# A nanobody against the helical face of sigma-24

A glutamine sits in the middle of the site, on a helix that carries acidic side chains around it and greasy ones a turn farther along. Its amide can both donate and accept hydrogen bonds. It belongs to the target, RNA polymerase subunit sigma-24 from Marinilabiliales, shown here as what may be a single domain.

Target: MLDTFQNIYKENYQTVYRVAQKLIRDEDTVADIIQEVFIYLHEKMEEGKVIQYPKSWLYRATYNKSIDYLKNKNRFQTIDTFEDCLEDENVLDESDLHKEIQCALSKLKAEEKFLVILYSEGLSYKELAEVTGIKFSSIGKTLSRALQKVQLELKNKHYELY

Starting nanobody: QVQLQESGGGLVQPGGSLRLSCAASGRISSSNFWSWFRQAPGKEREFVAVAFRRRGRAFYADSVQGRFTVSRDDAKNTVYLQMNSLKPEDTAVYYCAIVVFYRGQPPKEYWGQGTQVTVSS

Backbone model:
Amino acid sequence: MLDTFQNIYKENYQTVYRVAQKLIRDEDTVADIIQEVFIYLHEKMEEGKVIQYPKSWLYRATYNKSIDYLKNKNRFQTIDTFEDCLEDENVLDESDLHKEIQCALSKLKAEEKFLVILYSEGLSYKELAEVTGIKFSSIGKTLSRALQKVQLELKNKHYELY
Amino acid sequence: QVQLQESGGGLVQPGGSLRLSCAASGRISSSNFWSWFRQAPGKEREFVAVAFRRRGRAFYADSVQGRFTVSRDDAKNTVYLQMNSLKPEDTAVYYCAIVVFYRGQPPKEYWGQGTQVTVSS
């Protein structure tokens, strides 16, 4: 039995939020992206489209909306997302690790970042291939390379502190 | 802290109408969306409607499509549910909810205490 819009919405909006939050720092924009994703879903279902894999579809829509935001931001203003990663903070404890991970993710190409984020959400290699368009046979290699980049960034910070 | 208070419930005959209201107290960011849910005795809470601020869009459960209308008044921090052509199967406790987005925090979800709607001869 295929899911209804309301079931897809209530079961997935938190997940869409987590993905968008990892891609976009501005929470007002994240809120807009979540709403646009579900508006887009509803429009496709009203057109009679059958959404066979709703979670994968939502991840792809979330990515596309987030990338569109980032491209528009770059066109209107000088944007240094790298500088956002280097902001001074008074945060001292476990939230520093979260920021370090977000900063390491920011060093990845957008596609690599998206793949790592989706993997961390528990997607299978098949789901990753469907969402990203990467060949199933290449998912393991691509993911491994992206994770190694993240690990290297985290280790470099630790070595510098010691 | 946000608190929600529903009102407008009651007893109505089949085919009748009710208008529910839900007002939020406390500070809320403009980045929010409202939902209505309902729970009949012995059943799981089910989605009724969502009202997005973005593009003024609203969506409904199939069981209420065409009979219910959700609207929002952002100046009053209030959401409404106009319920027309009511049926006995609409009998439930109706809850409003709001999801509010805050800078640097996960979104927060707030629920009202519910208002009883009874559709009966």

Residues are numbered sequentially along each chain, without an antibody numbering scheme, making that glutamine Gln35. All structures and changes in binding come from a computer model's assessment of predicted interfaces, and none was measured. Each step altered the running best, initially the starting nanobody, and was compared with it.

## The binder's CDR1 and CDR2 loops

Step 1 made p.Arg55Asn in CDR2. The model could not place the starting nanobody reliably, so the arginine had no known partners. Predicted binding was weaker, and the variant's position was equally uncertain. Losing a positive charge may be costly against so acidic a site.

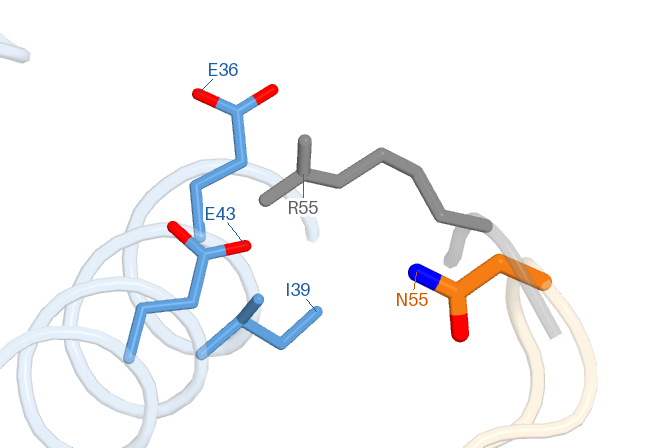
The p.Arg55Asn substitution near target Glu36, Ile39 and Glu43, with the old side chain gray, the new one orange and target residues blue. The close-ups each come from a single predicted structure, whose polar contacts are dashed; the description keeps to bonds found in a majority of the models.

Step 2 introduced p.Ser31Phe in CDR1, exchanging a small polar residue of unknown contacts for an aromatic ring. The variant was predicted to bind more weakly. No trustworthy complex emerged to show why.

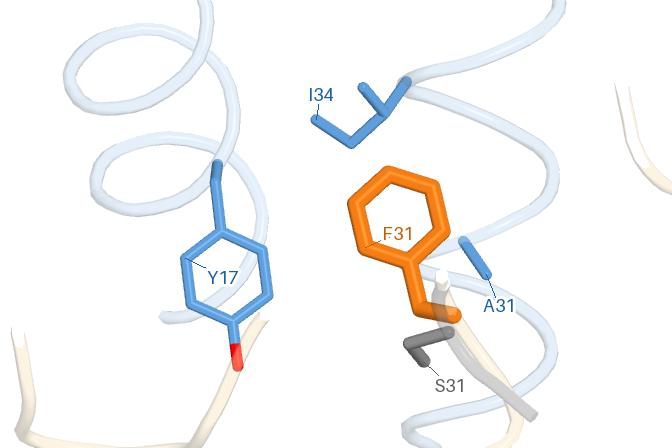
The p.Ser31Phe substitution near target Tyr17, Ala31 and Ile34, with the old binder overlaid on the new pose.

Step 3, p.Arg57Asn, replaced another CDR2 arginine whose partners were unknown. Predicted affinity decreased. The docking remained unsettled, though lost attraction to the acidic surface was again a possible cause.

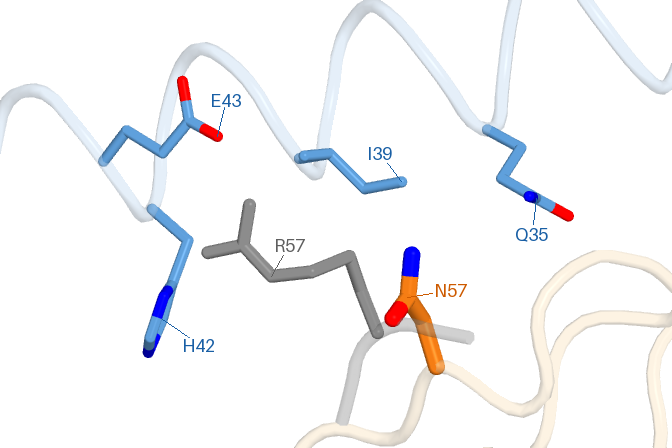
The p.Arg57Asn substitution near target Gln35, Ile39, His42 and Glu43.

In step 4, p.Phe52Trp enlarged a CDR2 ring that had no assigned contacts. Predicted binding weakened, with no dependable geometry to explain it.

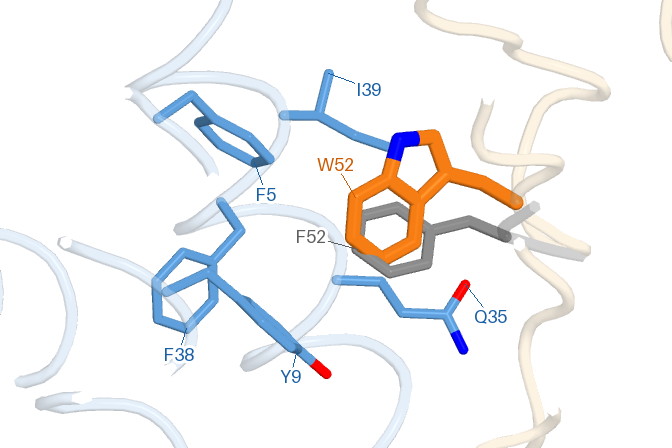
The p.Phe52Trp substitution near target Phe5, Tyr9, Gln35, Phe38 and Ile39.

Step 5, p.Ser35Gly, removed the side chain from a CDR1 serine, also without known partners. This variant was predicted to bind more weakly and could not be placed reliably. Glycine may have loosened the loop's base.

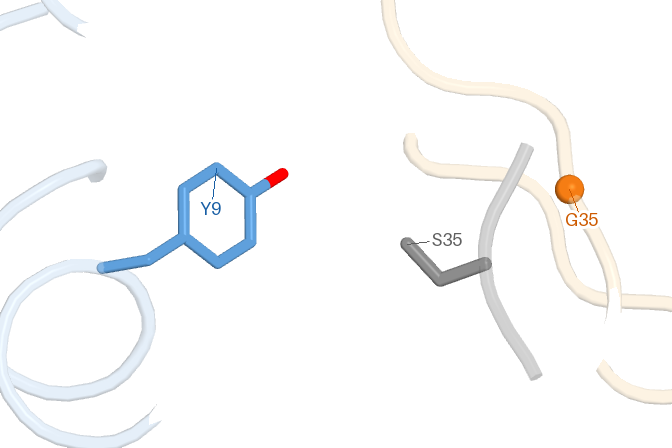
The p.Ser35Gly substitution near target Tyr9.

Step 6 made p.Arg54Val in CDR2, where the arginine's contacts were likewise undefined. Predicted affinity increased, and the variant became the running best. A credible complex now appeared, with Val54 resting against target Asp32, Gln35, Glu36 and Ile39 and its backbone hydrogen-bonded to Gln35. A compact side chain probably let the loop approach the helix closely enough for that bond. Even among acidic residues, fit can apparently matter more than complementary charge.

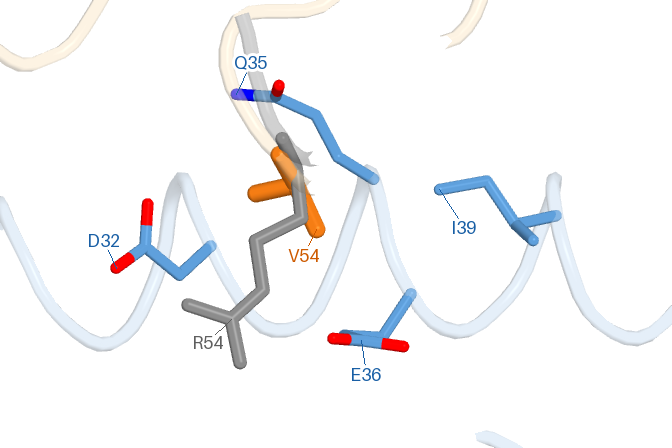
The p.Arg54Val substitution beside target Asp32, Gln35, Glu36 and Ile39.

## The target's Asp28, Tyr13 and Tyr17

Step 7 brought p.Ser30Arg to CDR1, where the serine only grazed target Asp28. Predicted binding was essentially unchanged, and the substitution was not kept. Arg30 lay against Asp28, and binder Arg103 gained contact with target Glu27. Neither formed a salt bridge, which may be why these opposite charges added so little.

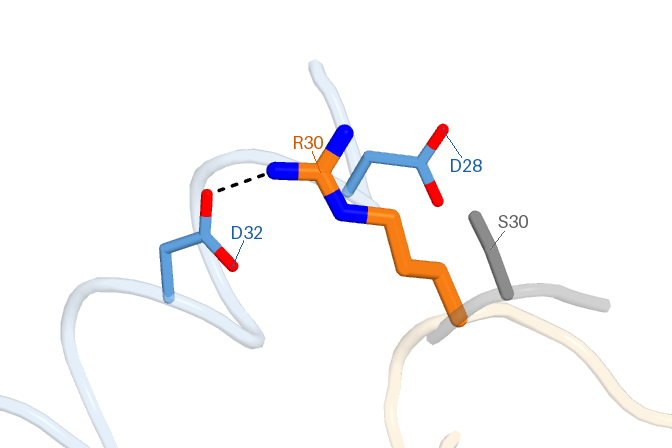
The p.Ser30Arg substitution beside target Asp28 and Asp32.

Step 8 made p.Tyr102Arg in CDR3, replacing a ring in faint contact with target Tyr17 and Glu27. The variant was predicted to bind more tightly and became the running best. The backbone of Arg102 hydrogen-bonded to Tyr17, while binder Val50 reached target Tyr9 and binder Arg103 met Glu27. A backbone bond does not require arginine, so the benefit may have come from a resettled loop, perhaps helped by added positive charge near Glu27.

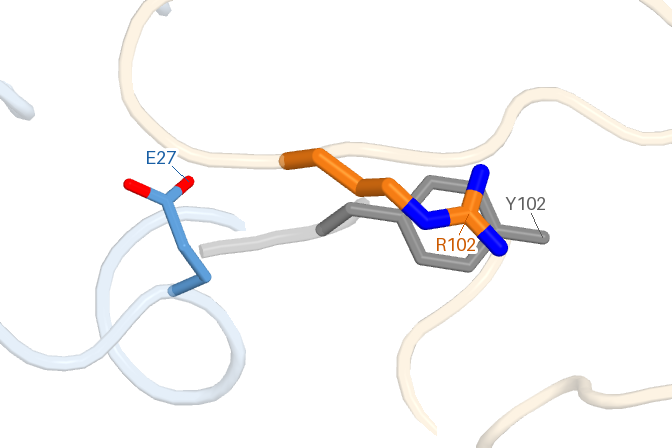
The p.Tyr102Arg substitution near target Glu27.

In step 9, p.Val99Thr altered a CDR3 valine that leaned on target Tyr13. Predicted affinity stayed about level, and valine was retained. Threonine held the same contact, presumably because its branched shape is so similar.

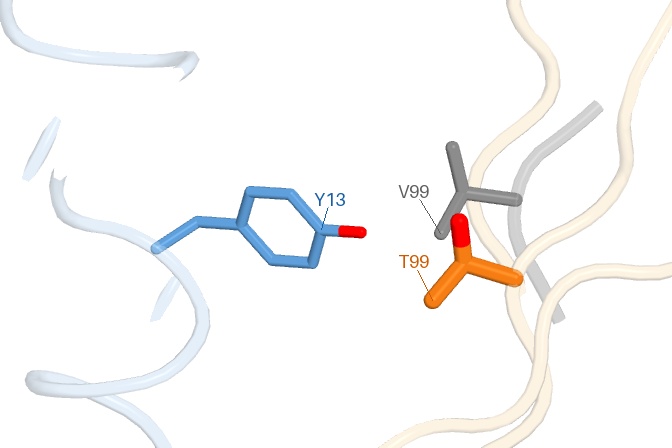
The p.Val99Thr substitution beside target Tyr13.

Step 10 combined p.Arg103Ser and p.Pro107Tyr in CDR3. The arginine had touched target Arg25 and Glu27 and hydrogen-bonded to the Arg25 backbone, while the proline lay across target Tyr13, Gln14 and Tyr17. Predicted binding was weaker.

Ser103 kept the hydrogen bond but gave up the packing. Tyr107 left Tyr13, yet stayed against Gln14 and Tyr17 and formed hydrogen bonds with both, the latter through its backbone. Binder Phe33 and Phe47 gained contact with target Tyr13 and Tyr9, respectively, whereas binder Arg102 lost its bond to Tyr17. The rearrangement seemingly cost more than it returned, but neither substitution could be blamed individually.

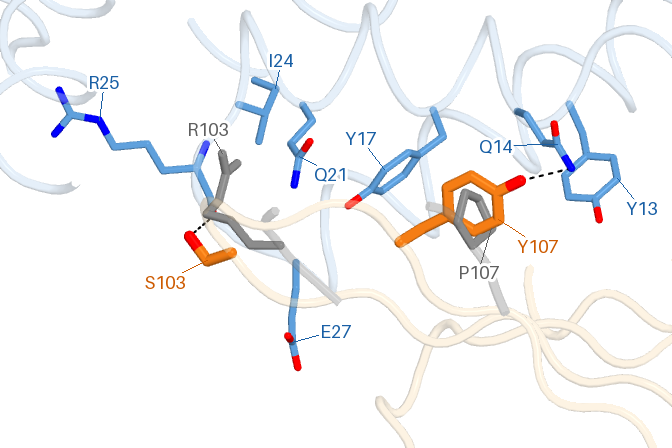
The p.Arg103Ser and p.Pro107Tyr substitutions near target Tyr13, Gln14, Tyr17, Arg25 and Glu27.

## The target's Phe38–Ile39 patch and the binder's CDR3

Step 11 paired p.Phe52Ile with p.Phe59Ser in CDR2. Phe52 had nestled among target Tyr9, Gln35, Phe38 and Ile39, and Phe59 had covered target Phe5, Ile39 and His42. Predicted affinity decreased sharply, and the model could no longer settle on a complex. Removing both rings probably stripped away much of the hydrophobic contact, though their separate contributions were unresolved.

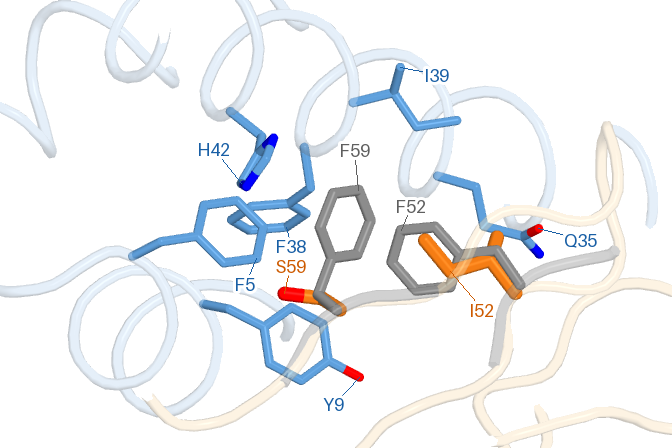
The p.Phe52Ile and p.Phe59Ser substitutions near target Phe5, Tyr9, Phe38, Ile39 and His42, with the variant overlaid on the earlier design's pose.

Step 12 made p.Phe52Arg alone, at the same ring facing target Tyr9, Gln35, Phe38 and Ile39. The variant was predicted to bind far more weakly, and its placement became unreliable. This largely nonpolar patch probably offered little compensation for burying a charge.

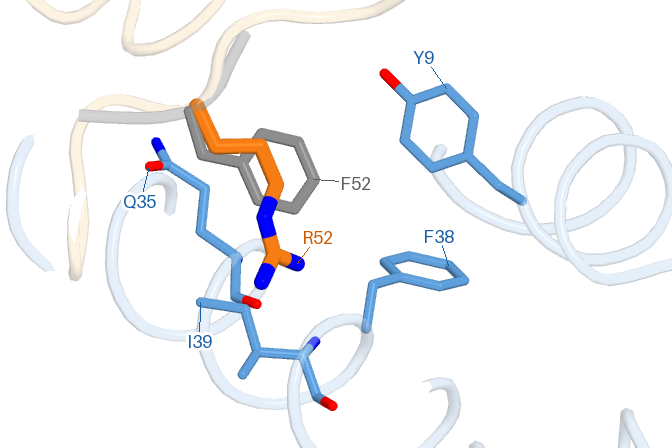
The p.Phe52Arg substitution near target Tyr9, Gln35, Phe38 and Ile39, with the variant overlaid on the earlier design's pose.

Step 13 joined p.Val99Thr with p.Lys108Pro in CDR3. The valine touched target Tyr13, and the lysine had no persistent partner. Predicted binding weakened. Thr99 now only brushed Tyr13, and Pro108 remained without steady contact. Binder Val50 left target Tyr9, although the backbone of binder Arg102 gained a bond to target Gln21. Since threonine alone had been neutral in the same design, the proline or the combination was the likely cause, perhaps through constraining the loop.

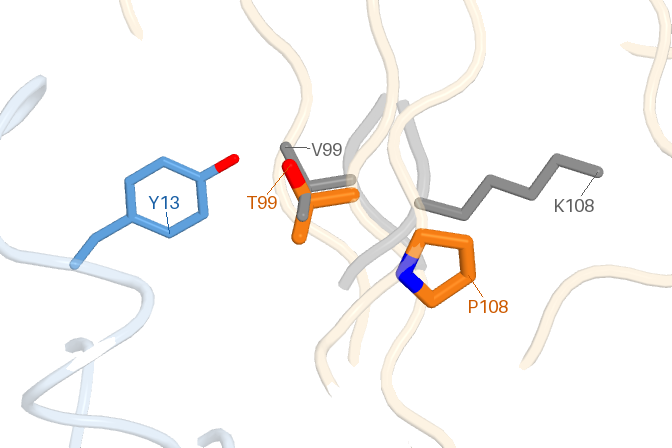
The p.Val99Thr and p.Lys108Pro substitutions near target Tyr13.

Step 14, p.Phe52Leu, put an aliphatic side chain where the ring met target Tyr9, Gln35, Phe38 and Ile39. Predicted affinity fell steeply. Leucine kept Gln35 and Ile39 but reached neither aromatic residue. Binder Val50 lost target Tyr9, and the backbone of binder Gln105 lost its bond to target Tyr17. New hydrogen bonds from binder Ser30 and Asn32 to target Asp28 and Gln35, respectively, did not compensate. Hydrophobicity alone was apparently insufficient without a flat ring's reach.

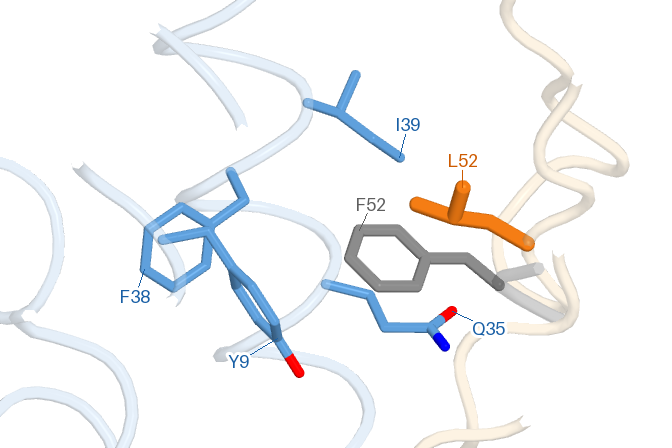
The p.Phe52Leu substitution beside target Tyr9, Gln35, Phe38 and Ile39.

Step 15 applied p.Phe52Trp to the running best, whose phenylalanine had those same partners. The variant was predicted to bind more weakly, though the drop was smaller than with leucine or arginine. Tryptophan preserved the ring's contacts, but the Val50 and Gln105 interactions were again lost. Its extra bulk may have nudged the nanobody out of position, suggesting that both aromatic character and size mattered here.

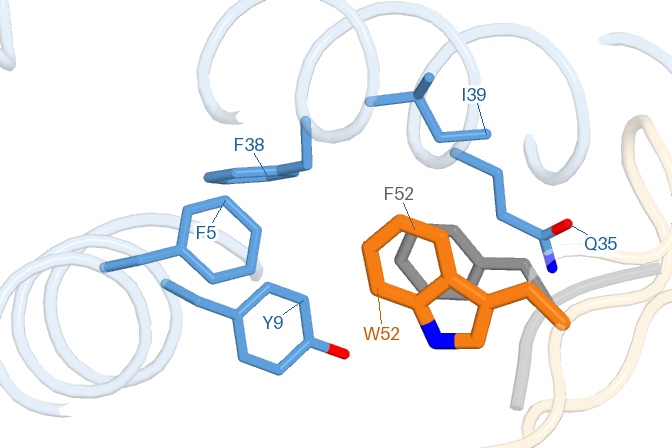
The p.Phe52Trp substitution beside target Phe5, Tyr9, Gln35, Phe38 and Ile39.

## The binder's CDR1 and the CDR3 stem

Step 16 combined p.Ser30Arg and p.Phe33Val in CDR1. The serine by then had no lasting contact, while the phenylalanine pressed against target Tyr9, Ile34 and Gln35. Predicted binding was stronger, and the pair entered the running best.

Arg30 formed a salt bridge and a backbone hydrogen bond with target Asp28, and Val33 touched only Gln35. Binder Ser31 gained hydrogen bonds to Asp28 and Gln35. Binder Glu109 traded a hydrogen bond to target Tyr13 for a salt bridge with target Lys10, and the Val50 and Gln105 contacts disappeared. The smaller residue at position 33 may have let CDR1 settle closer, enabling the bridge that Arg30 had lacked in step 7. However, valine was never tried alone and the background had changed, so the credit belonged to the pair.

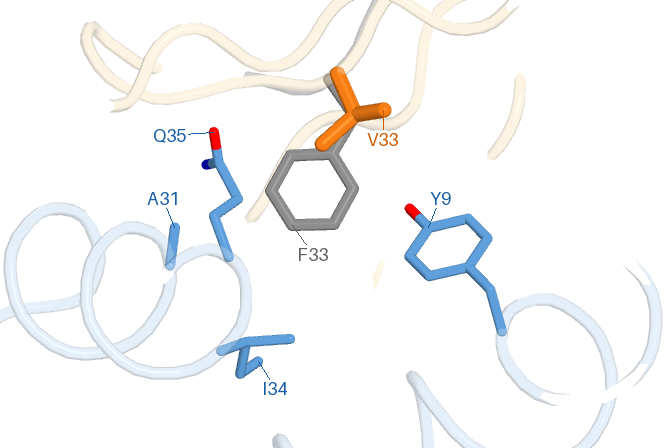
The p.Phe33Val substitution beside target Tyr9, Ala31, Ile34 and Gln35.

Step 17 made p.Glu109Phe in CDR3, replacing the glutamate that paired with target Lys10. Predicted affinity decreased. The new ring lay against target Tyr13, which apparently did not repay the lost salt bridge.

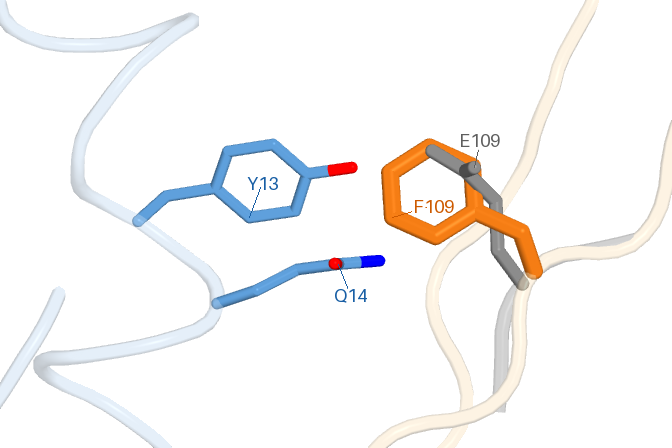
The p.Glu109Phe substitution near target Tyr13 and Gln14, with the old binder overlaid on the new pose.

Step 18, p.Pro107Ala, trimmed the CDR3 proline spanning target Tyr13, Gln14 and Tyr17. Predicted binding hardly moved, and proline stayed. Ala107 lost that packing but hydrogen-bonded to Gln14 through its backbone, a plausibly even exchange.

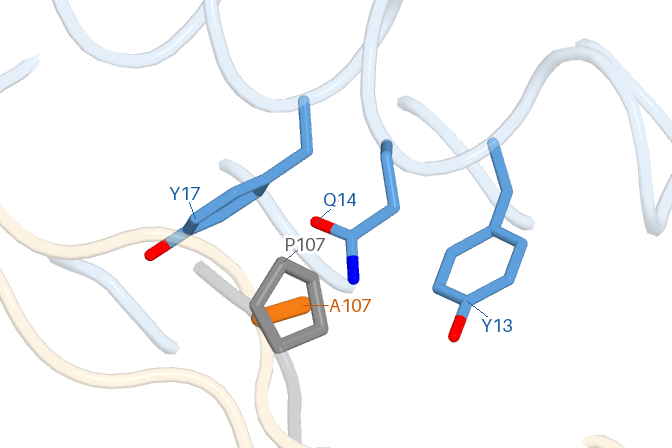
The p.Pro107Ala substitution beside target Tyr13, Gln14 and Tyr17.

## The whole interface

The best design overall came from step 16 and carried p.Ser30Arg, p.Phe33Val, p.Arg54Val and p.Tyr102Arg. It was predicted to bind much more tightly than the starting nanobody, with moderate confidence in the modelled interface.

Final nanobody: QVQLQESGGGLVQPGGSLRLSCAASGRISRSNVWSWFRQAPGKEREFVAVAFRVRGRAFYADSVQGRFTVSRDDAKNTVYLQMNSLKPEDTAVYYCAIVVFRRGQPPKEYWGQGTQVTVSS

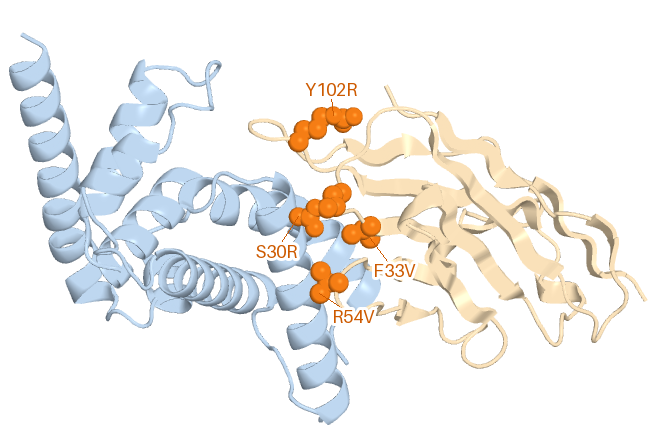
The final complex, with the target pale blue, the binder pale orange and side chains that differ from the start as orange spheres.

The predictions favored aromatic cover for the target's patch of Phe5, Tyr9, Phe38 and Ile39. Binder position 52 preferred phenylalanine to every alternative tried, and Phe59, never changed alone, lay beside it. Around target Gln35, they favored a compact valine at binder position 54, with hydrogen bonds from that residue's backbone, the Arg53 backbone and Ser31.

At the edges, they favored paired charges: binder Arg55 with target Glu36 and Glu43, Arg57 with Glu43, Glu109 with Lys10, and Arg30, accompanied by Val33, with Asp28. Along target Tyr13 and Tyr17, CDR3 did best with arginine at position 102 and tolerated threonine at 99 or alanine at 107.

The changes to avoid, by these predictions, were resizing or charging the ring at binder position 52, removing the salt-bridging side chains at 55, 57 or 109, and probably placing proline at 108. Phenylalanine at 31 and glycine at 35 were also disfavored, though tested only in the starting design.